Client: What surface of the target does this nanobody cover?

Consultant: In the modelled complex, it covers a patch of helices and adjoining loops on a bacterial PhnA protein N-terminal proteobacterial domain-containing protein. All structures and outcomes here are computed rather than measured, with each effect drawn from a comparison of predicted interfaces.

Client: Here are the sequences, numbered sequentially along each chain rather than by an antibody scheme.

Target: MSLADQLAARAGSVCELCGAADGLAAFDVGPEPDGTVDTAVLLCPTCAAQAAGGKADPAHWRGLSSTMWSEHAPVQVMAWRMLDRLKGEDWARDLLDMLYMEEDRLAWAKAGVQVEGVVHRDSNGAVLSAGDTVTLIKDLPVKGAGFTAKRGTAVRGISLVADNPGQIEGRVEGQRIVILTEFVRKR

Starting nanobody: EVQLVESGGGLVQPGGSLRLSCAASGFTDGEHVMGWFRQAPGQEREFVALIKLDRPITDYSDSARGRFTISRDNAKNTVYLQMNSLKPEDTGVYFCAARVPDPSRPRKLKTYWGQGTQVTVSS

The two are predicted to dock like this:
Amino acid sequence: MSLADQLAARAGSVCELCGAADGLAAFDVGPEPDGTVDTAVLLCPTCAAQAAGGKADPAHWRGLSSTMWSEHAPVQVMAWRMLDRLKGEDWARDLLDMLYMEEDRLAWAKAGVQVEGVVHRDSNGAVLSAGDTVTLIKDLPVKGAGFTAKRGTAVRGISLVADNPGQIEGRVEGQRIVILTEFVRKR
Amino acid sequence: EVQLVESGGGLVQPGGSLRLSCAASGFTDGEHVMGWFRQAPGQEREFVALIKLDRPITDYSDSARGRFTISRDNAKNTVYLQMNSLKPEDTGVYFCAARVPDPSRPRKLKTYWGQGTQVTVSS
């Protein structure tokens, strides 16, 4: 069974954060997912986009009152992360006060917190979010690996380098490399 | 040991009212959260309402907001769910839940569930 199939069985074929039924896909809960259901959640496109670093719409996340009671660690971690990002809202601060996690789950949740105020932009100025797909606009030699990432290569599922708005990470030919944002175009 | 016992369920006509009670024992006042969930046949358990026991903070699901009121009586360690304007879609087993300190792991919380009380809304 694929990861998405295993997650669908766990979730009852709905988004694990908001309950939507359409467009569901596996979403790795970083920073070090292991490819199993224990470090992934099943998300609709809206939750996936916002969880990956897109603007969080407070109205969309009101259901976190329910989500925070989940027995599944990655779901709780994502609930904490979304509440933490929305803590400007009184209701989210209240729920965050109520959401208690084991010390190691809380450390995991905090390890994925994005640095406020840092904006990553591609070569054209488009805002980059974690989970985006980008295309290389020039050849990039990869030191120590003996290959060059060619212009036109798609890099899916990027992550943003915290505290450095000019850098992202992505996997190319099986290797996770740091890529300068000036050398990519958001797809 | 924490124990939660629900009562007050029953059969009611659409538009009617019920008051559910959850008697809690085995823990003291503090930063505890209690809530109500429900489960309709063939569906997942869904959140209905929550109350934080040390502060007057409540929240509700969209389906409950405006019709249901969660409240507490600290003297009796009891949490109530007043359900008004009941609809057939409110039918299900209603569970009380509490998230309290885990006695075996002092900095951790544990969730306890009651056995449930049946609510049936039909003509």
């Amino acid at each position: 069974m694929s990861l998405a199939d295993q997650l669908a069985a766990r979730a009852g074929s709905v988004c694990e954060l908001c309950g939507a039924a359409d467009g569901l896909a596996a979403f790795d809960v970083g920073p070090e997912p292991d490819g199993t259901v224990d470090t992934a959640v099943l998300l609709c496109p809206t939750c996936a986009a916002q969880a990956a670093g897109g603007k969080a719409d407070p109205a969309h996340w009101r259901g976190l009152s329910s989500t925070m009671w989940s027995e599944h660690a990655p779901v709780q971690v994502m609930a904490w992360r979304m509440l933490d990002r929305l803590k400007g809202e009184d209701w989210a601060r209240d729920l965050l006060d109520m959401l208690y996690m084991e010390e190691d789950r809380l450390a995991w949740a905090k390890a994925g917190v994005q640095v406020e105020g840092v904006v990553h932009r591609d070569s054209n100025g488009a805002v980059l979010s974690a989970g985006d797909t980008v295309t290389l606009i020039k050849d990039l030699p990869v030191k120590g690996a003996g290959f060059t990432a060619k212009r036109g290569t798609a890099v899916r599922g990027i992550s943003l380098v915290a505290d450095n708005p000019g850098q992202i990470e992505g996997r190319v030919e099986g290797q996770r490399i740091v890529i300068l944002t000036e050398f990519v175009r958001k797809r | 040991e924490v124990q939660l016992v629900e009562s007050g369920g029953g059969l009611v006509q659409p538009g009617g009212s019920l008051r559910l009670s959850c008697a809690a024992s085995g823990f003291t006042d503090g930063e505890h959260v209690m809530g109500w969930f429900r489960q309709a046949p063939g569906q997942e358990r869904e959140f209905v309402a929550l109350i934080k026991l040390d502060r007057p903070i409540t929240d509700y699901s969209d389906s409950a907001r405006g019709r249901f009121t969660i409240s507490r009586d600290n003297a009796k360690n009891t949490v109530y769910l007043q359900m008004n304007s009941l609809k057939p879609e409110d039918t299900g087993v209603y569970f009380c839940a509490a998230r309290v300190p885990d006695p075996s792991r002092p900095r951790k919380l544990k969730t306890y569930w009651g056995q449930g009380t049946q609510v049936t809304v039909s003509s």

The first mutation is V33R in CDR1. The start has no reliable placement, so its Val33 has no contacts to go by. Will the target be bound less tightly?

Consultant: Yes, less tightly, by prediction. This design cannot be placed reliably either, so contacts offer no explanation. The start remains our reference, the best design so far, on which each new one is built.

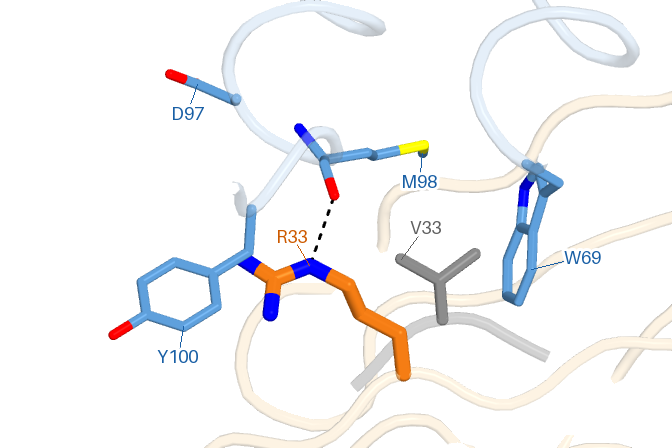
V33R with target Trp69, Asp97, Met98 and Tyr100, showing the old side chain in gray, the new in orange and target residues in blue. Each close-up shows one of several predicted models, with close polar atoms joined by dashes; a bond that most other predictions lack is treated as absent in the text.

Client: Binder His32 likewise has no assignable contacts. Is binding worse or better with H32L?

Consultant: Better, as modelled, and it becomes the reference. The nanobody now takes a defined position, though Leu32 has no consistent target partner. It may act indirectly by shaping CDR1.

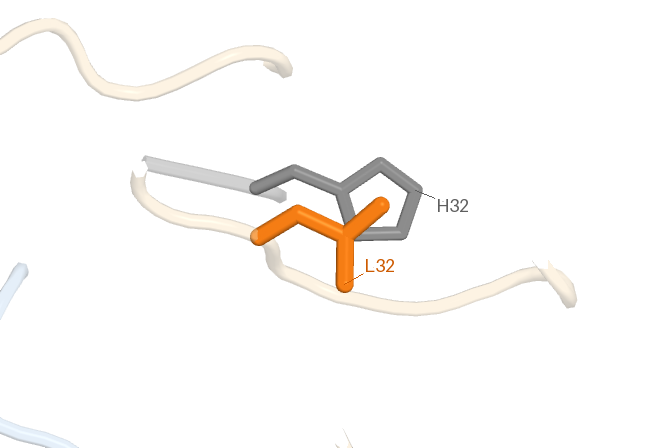
H32L, with no target residue near enough to draw.

Client: In CDR3, Arg107 only grazes target Glu102. Which way does binding move with R107G?

Consultant: Neither way appreciably, in the prediction, so the reference stands. Gly107 brushes target Glu102 and Glu103, while binder Pro101 gains contact with target Tyr100 and binder Lys108 forms a salt bridge with Glu102. The arginine side chain seems dispensable.

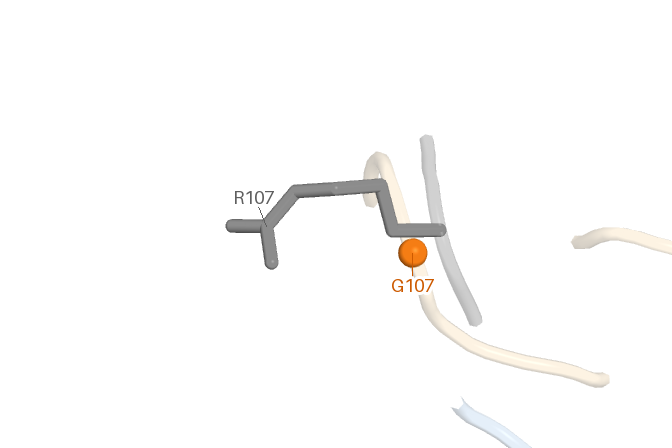
R107G, with no target residue within drawing range.

Client: In this reference, Val33 rests against target Trp69 and Met98. Does V33R strengthen binding here?

Consultant: No, predicted binding gets much weaker, and the mutation is dropped. The nanobody loses its defined position. In these surroundings, a long, charged side chain probably fits poorly where valine meets two hydrophobic residues.

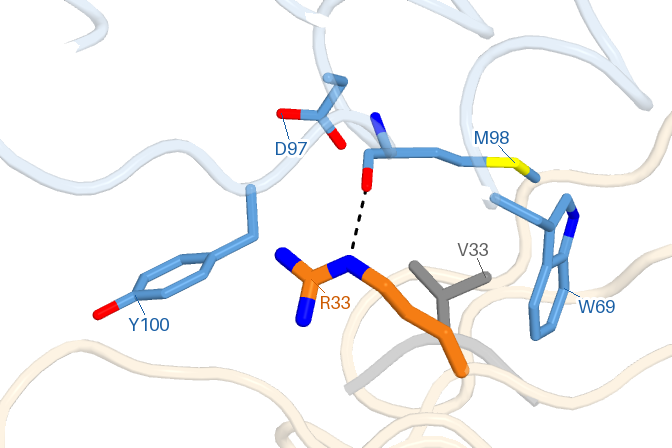
V33R beside target Trp69, Asp97, Met98 and Tyr100.

Client: Gly35 in CDR1 lies just within reach of target Trp69. Would G35Q make a stronger or weaker candidate?

Consultant: Far weaker, the prediction suggests, so glycine stays. No dependable binding arrangement emerges. Having no side chain here may leave the room that the tryptophan ring needs.

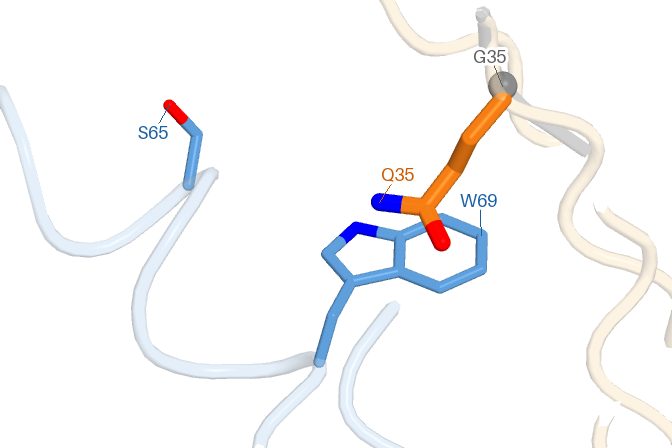
G35Q laid onto the earlier design's pose, with target Ser65 and Trp69.

Client: Arg99 in CDR3 lies against target Trp69 and hydrogen-bonds to its backbone. Will the target be bound less tightly after R99M?

Consultant: Yes, far less tightly, as computed, and the reference holds. The placement becomes uncertain. Methionine is long and could still cover a ring, but it lacks arginine's charge and hydrogen-bond donors, which likely matters.

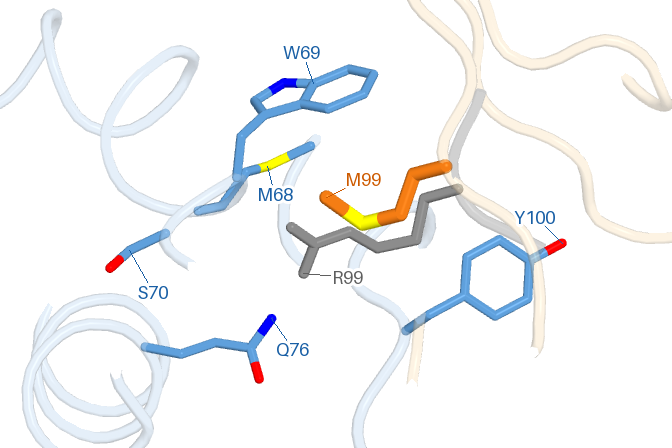
R99M with target Met68, Trp69, Ser70, Gln76 and Tyr100.

Client: G35A+R99F replaces both of those neighbours of target Trp69. Is binding worse or better?

Consultant: Much worse, by prediction, so neither is kept. There is no trustworthy pose to inspect. Alanine may crowd the ring, and phenylalanine lacks arginine's polar chemistry, but their effects cannot be separated.

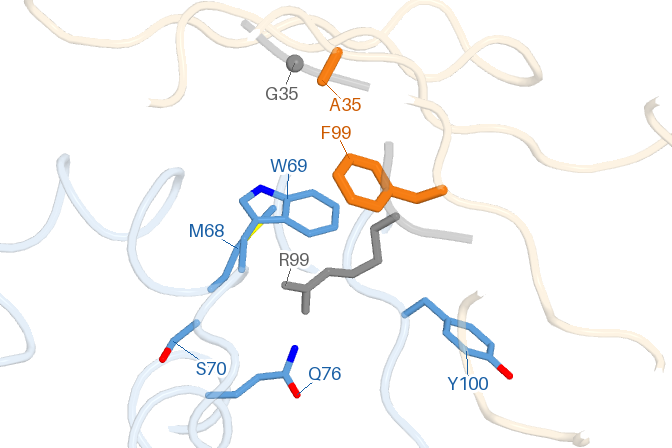
G35A+R99F with target Met68, Trp69, Ser70, Gln76 and Tyr100.

Client: Asp54 in CDR2 has no regular target partner, while binder Arg99 holds target Trp69. In which direction does D54S+R99K move binding?

Consultant: There is no clear predicted shift, and the reference is unchanged. Ser54 has no regular partner either. Lys99 still lies against Trp69 but lacks the backbone hydrogen bond, and binder Lys52 loses its packing with target Asp97. A long, positive side chain at 99 may matter more than that particular bond.

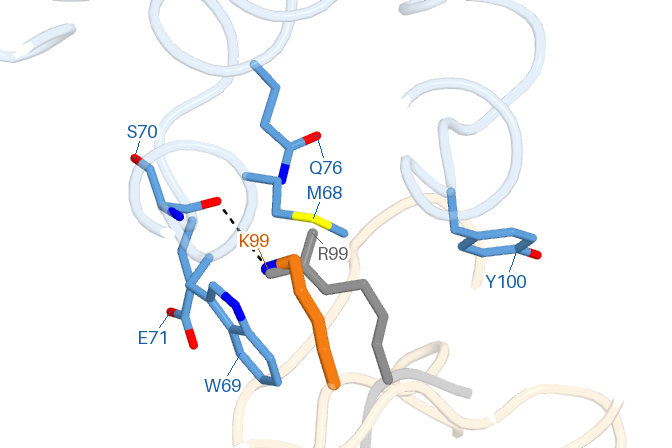
R99K with target Met68, Trp69, Ser70, Glu71, Gln76 and Tyr100.

Client: Binder Val33 touches target Trp69 and Met98. Leu109 in CDR3 lies along target Tyr100, Met101 and Glu102, its backbone hydrogen-bonding to Glu102. Does V33R+L109Q strengthen binding?

Consultant: Yes, modelled binding strengthens, making this the reference. Arg33 hydrogen-bonds to the target backbone at Asp97 and Met98 and leans on Met98 and Tyr100. Gln109 hydrogen-bonds to target Gln76 and the backbone of Tyr100, and also packs against that tyrosine.

Elsewhere, binder Arg99 gains a salt bridge with target Glu71, binder Ile57 trades target Met98 for Asp97, and binder Lys52 and Ala97 lose their packing with Asp97 and Trp69, respectively. Since V33R alone is harmful, Gln109 may let the interface settle so that arginine finds polar partners. The effect of L109Q alone is unknown.

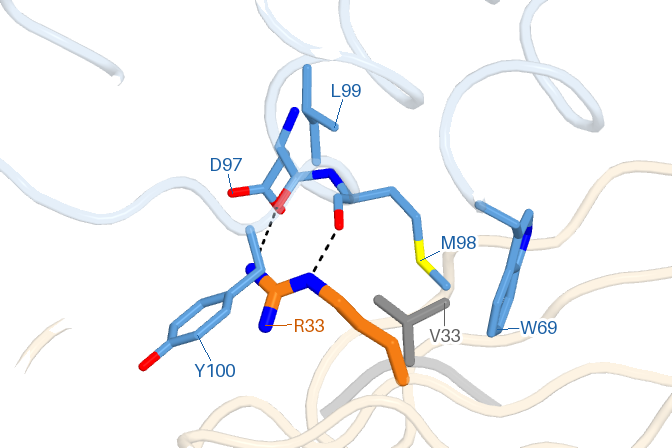
V33R with target Trp69, Asp97, Met98, Leu99 and Tyr100.

Client: Neither Asp54 in CDR2 nor Pro106 in CDR3 consistently meets the target. Would D54S+P106G be a stronger or weaker candidate?

Consultant: Stronger, it seems from the prediction, and both mutations join the reference. Neither new residue makes a lasting contact, so contacts do not explain the gain. Glycine might relax CDR3, but neither mutation is tested alone.

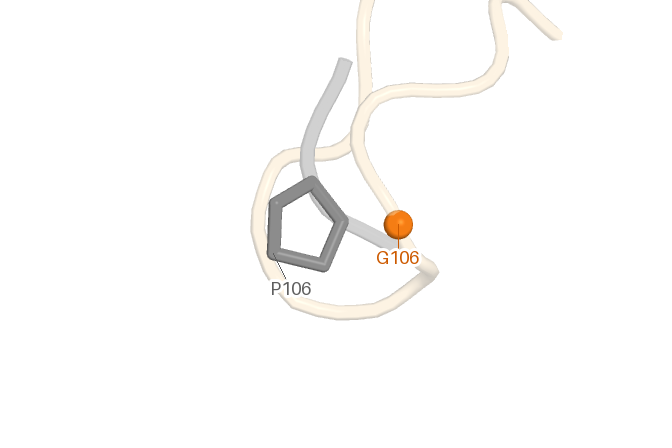
P106G, with no target residue close enough to show.

Client: Asp29 in CDR1 also lacks a regular partner. Will the target be bound less tightly after D29F?

Consultant: Yes, less tightly, as modelled, so aspartate stays. Phe29 finds no stable partner, yet other contacts shift. Binder Arg33 moves its packing from target Met98 and Tyr100 to Met68 and Trp69, binder Ile57 regains Met98, and binder Arg99 loses a hydrogen bond to the Met68 backbone. The mutation may disturb the fit through the shape of CDR1.

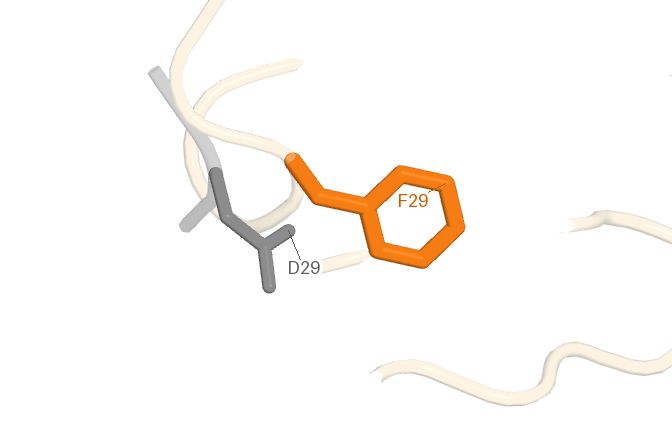
D29F, with the old binder laid onto the new pose and no target residue near enough to draw.

Client: Pro101 in CDR3 sits against target Tyr100. Is binding worse or better with P101N?

Consultant: Much worse, in the computed comparison, and proline is retained. Asn101 still touches Tyr100, so mere contact does not explain it. Proline's rigid, nonpolar ring probably braces the loop and suits the aromatic surface better.

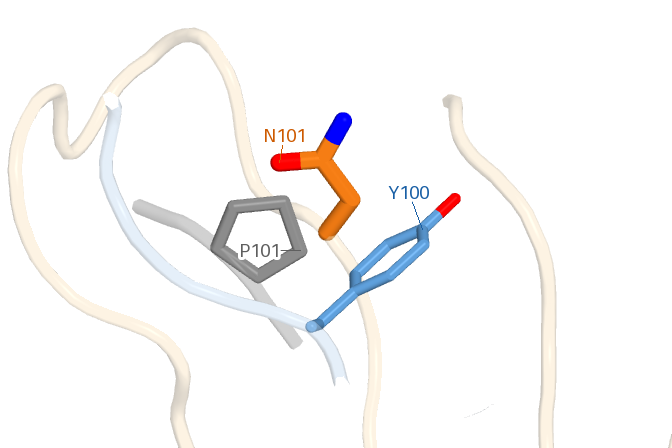
P101N beside target Tyr100.

Client: L50Y+P101F changes that proline along with Leu50 in CDR2, which touches target Ser65 and Met98. Which way does binding go?

Consultant: Sharply downward, by prediction, so neither is adopted. The nanobody has no convincing placement. Tyrosine may be too bulky at 50, or losing the proline may be enough by itself.

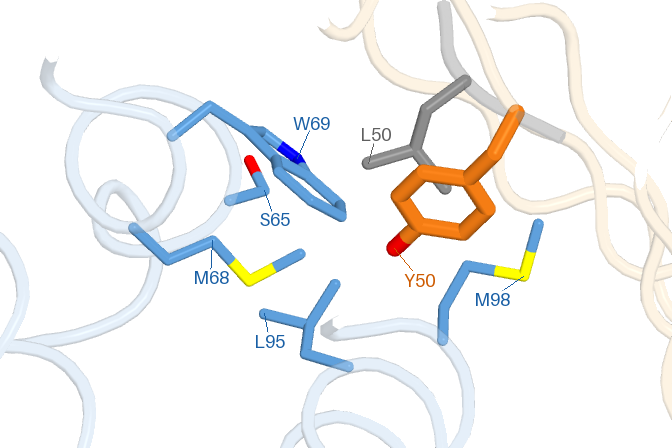
L50Y with target Ser65, Met68, Trp69, Leu95 and Met98.

Client: Binder Arg99 now hydrogen-bonds to the target backbone at Met68, Trp69 and Ser70 while lying against Trp69. Does R99E strengthen binding?

Consultant: No, expected binding gets far weaker, and arginine stays. No reliable pose remains. Glutamate cannot donate hydrogen bonds to backbone carbonyls, and nearby target Glu71 probably repels it.

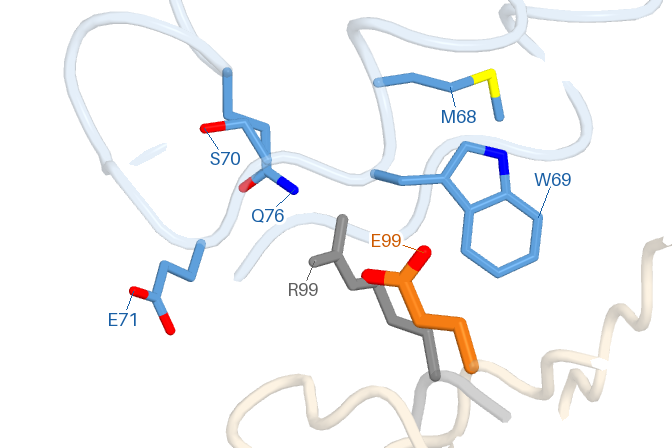
R99E with target Met68, Trp69, Ser70, Glu71 and Gln76.

Client: Binder Arg107 still just brushes target Glu102. Would R107K be a stronger or weaker candidate?

Consultant: Stronger, according to the prediction, and it becomes the reference. The backbone of Lys107 hydrogen-bonds to target Tyr100. Since glycine here makes little difference in an earlier reference, the gain may come from how lysine lets the loop sit, rather than simply from removing arginine.

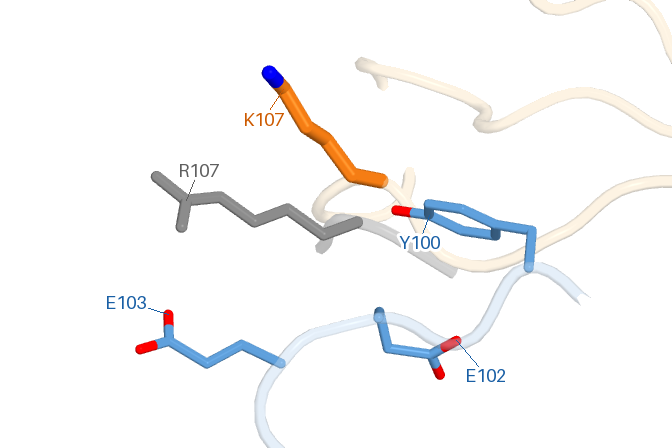
R107K with target Tyr100, Glu102 and Glu103.

Client: Which design is best overall?

Consultant: The one carrying H32L+V33R+D54S+P106G+R107K+L109Q. It is predicted to bind far better than the start, with a confidently modelled interface.

Final nanobody: EVQLVESGGGLVQPGGSLRLSCAASGFTDGELRMGWFRQAPGQEREFVALIKLSRPITDYSDSARGRFTISRDNAKNTVYLQMNSLKPEDTGVYFCAARVPDPSRGKKQKTYWGQGTQVTVSS

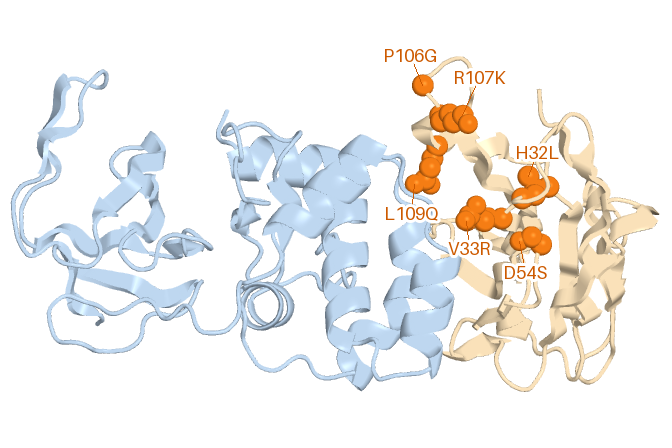
The whole final complex, with the target pale blue, the binder pale orange and side chains that differ from the start as orange spheres.

Client: So what does this target want from a binder?

Consultant: The predictions favor covering target Trp69, Met98 and Tyr100 while hydrogen-bonding to the nearby backbone. On the binder, that means a long, positive side chain at 99, proline at 101, glycine at 35, and Arg33 accompanied by Gln109. Binder Phe37 and Phe47 add aromatic packing around target Trp69, and binder Leu50 meets target Leu95 and Met98.

Complementary charges surround this core: binder Lys52 and Arg55 pair with target Asp97, binder Asp59 with target Arg62, and binder Lys108 with target Glu102, though no mutation tests these positions. Binder Leu32, Lys107 and the Ser54 and Gly106 pair are also favored, perhaps through loop shape.

The predictions argue against neutral or acidic replacements at 99, a large side chain at 35, Arg33 without Gln109, phenylalanine at 29, and giving up Pro101.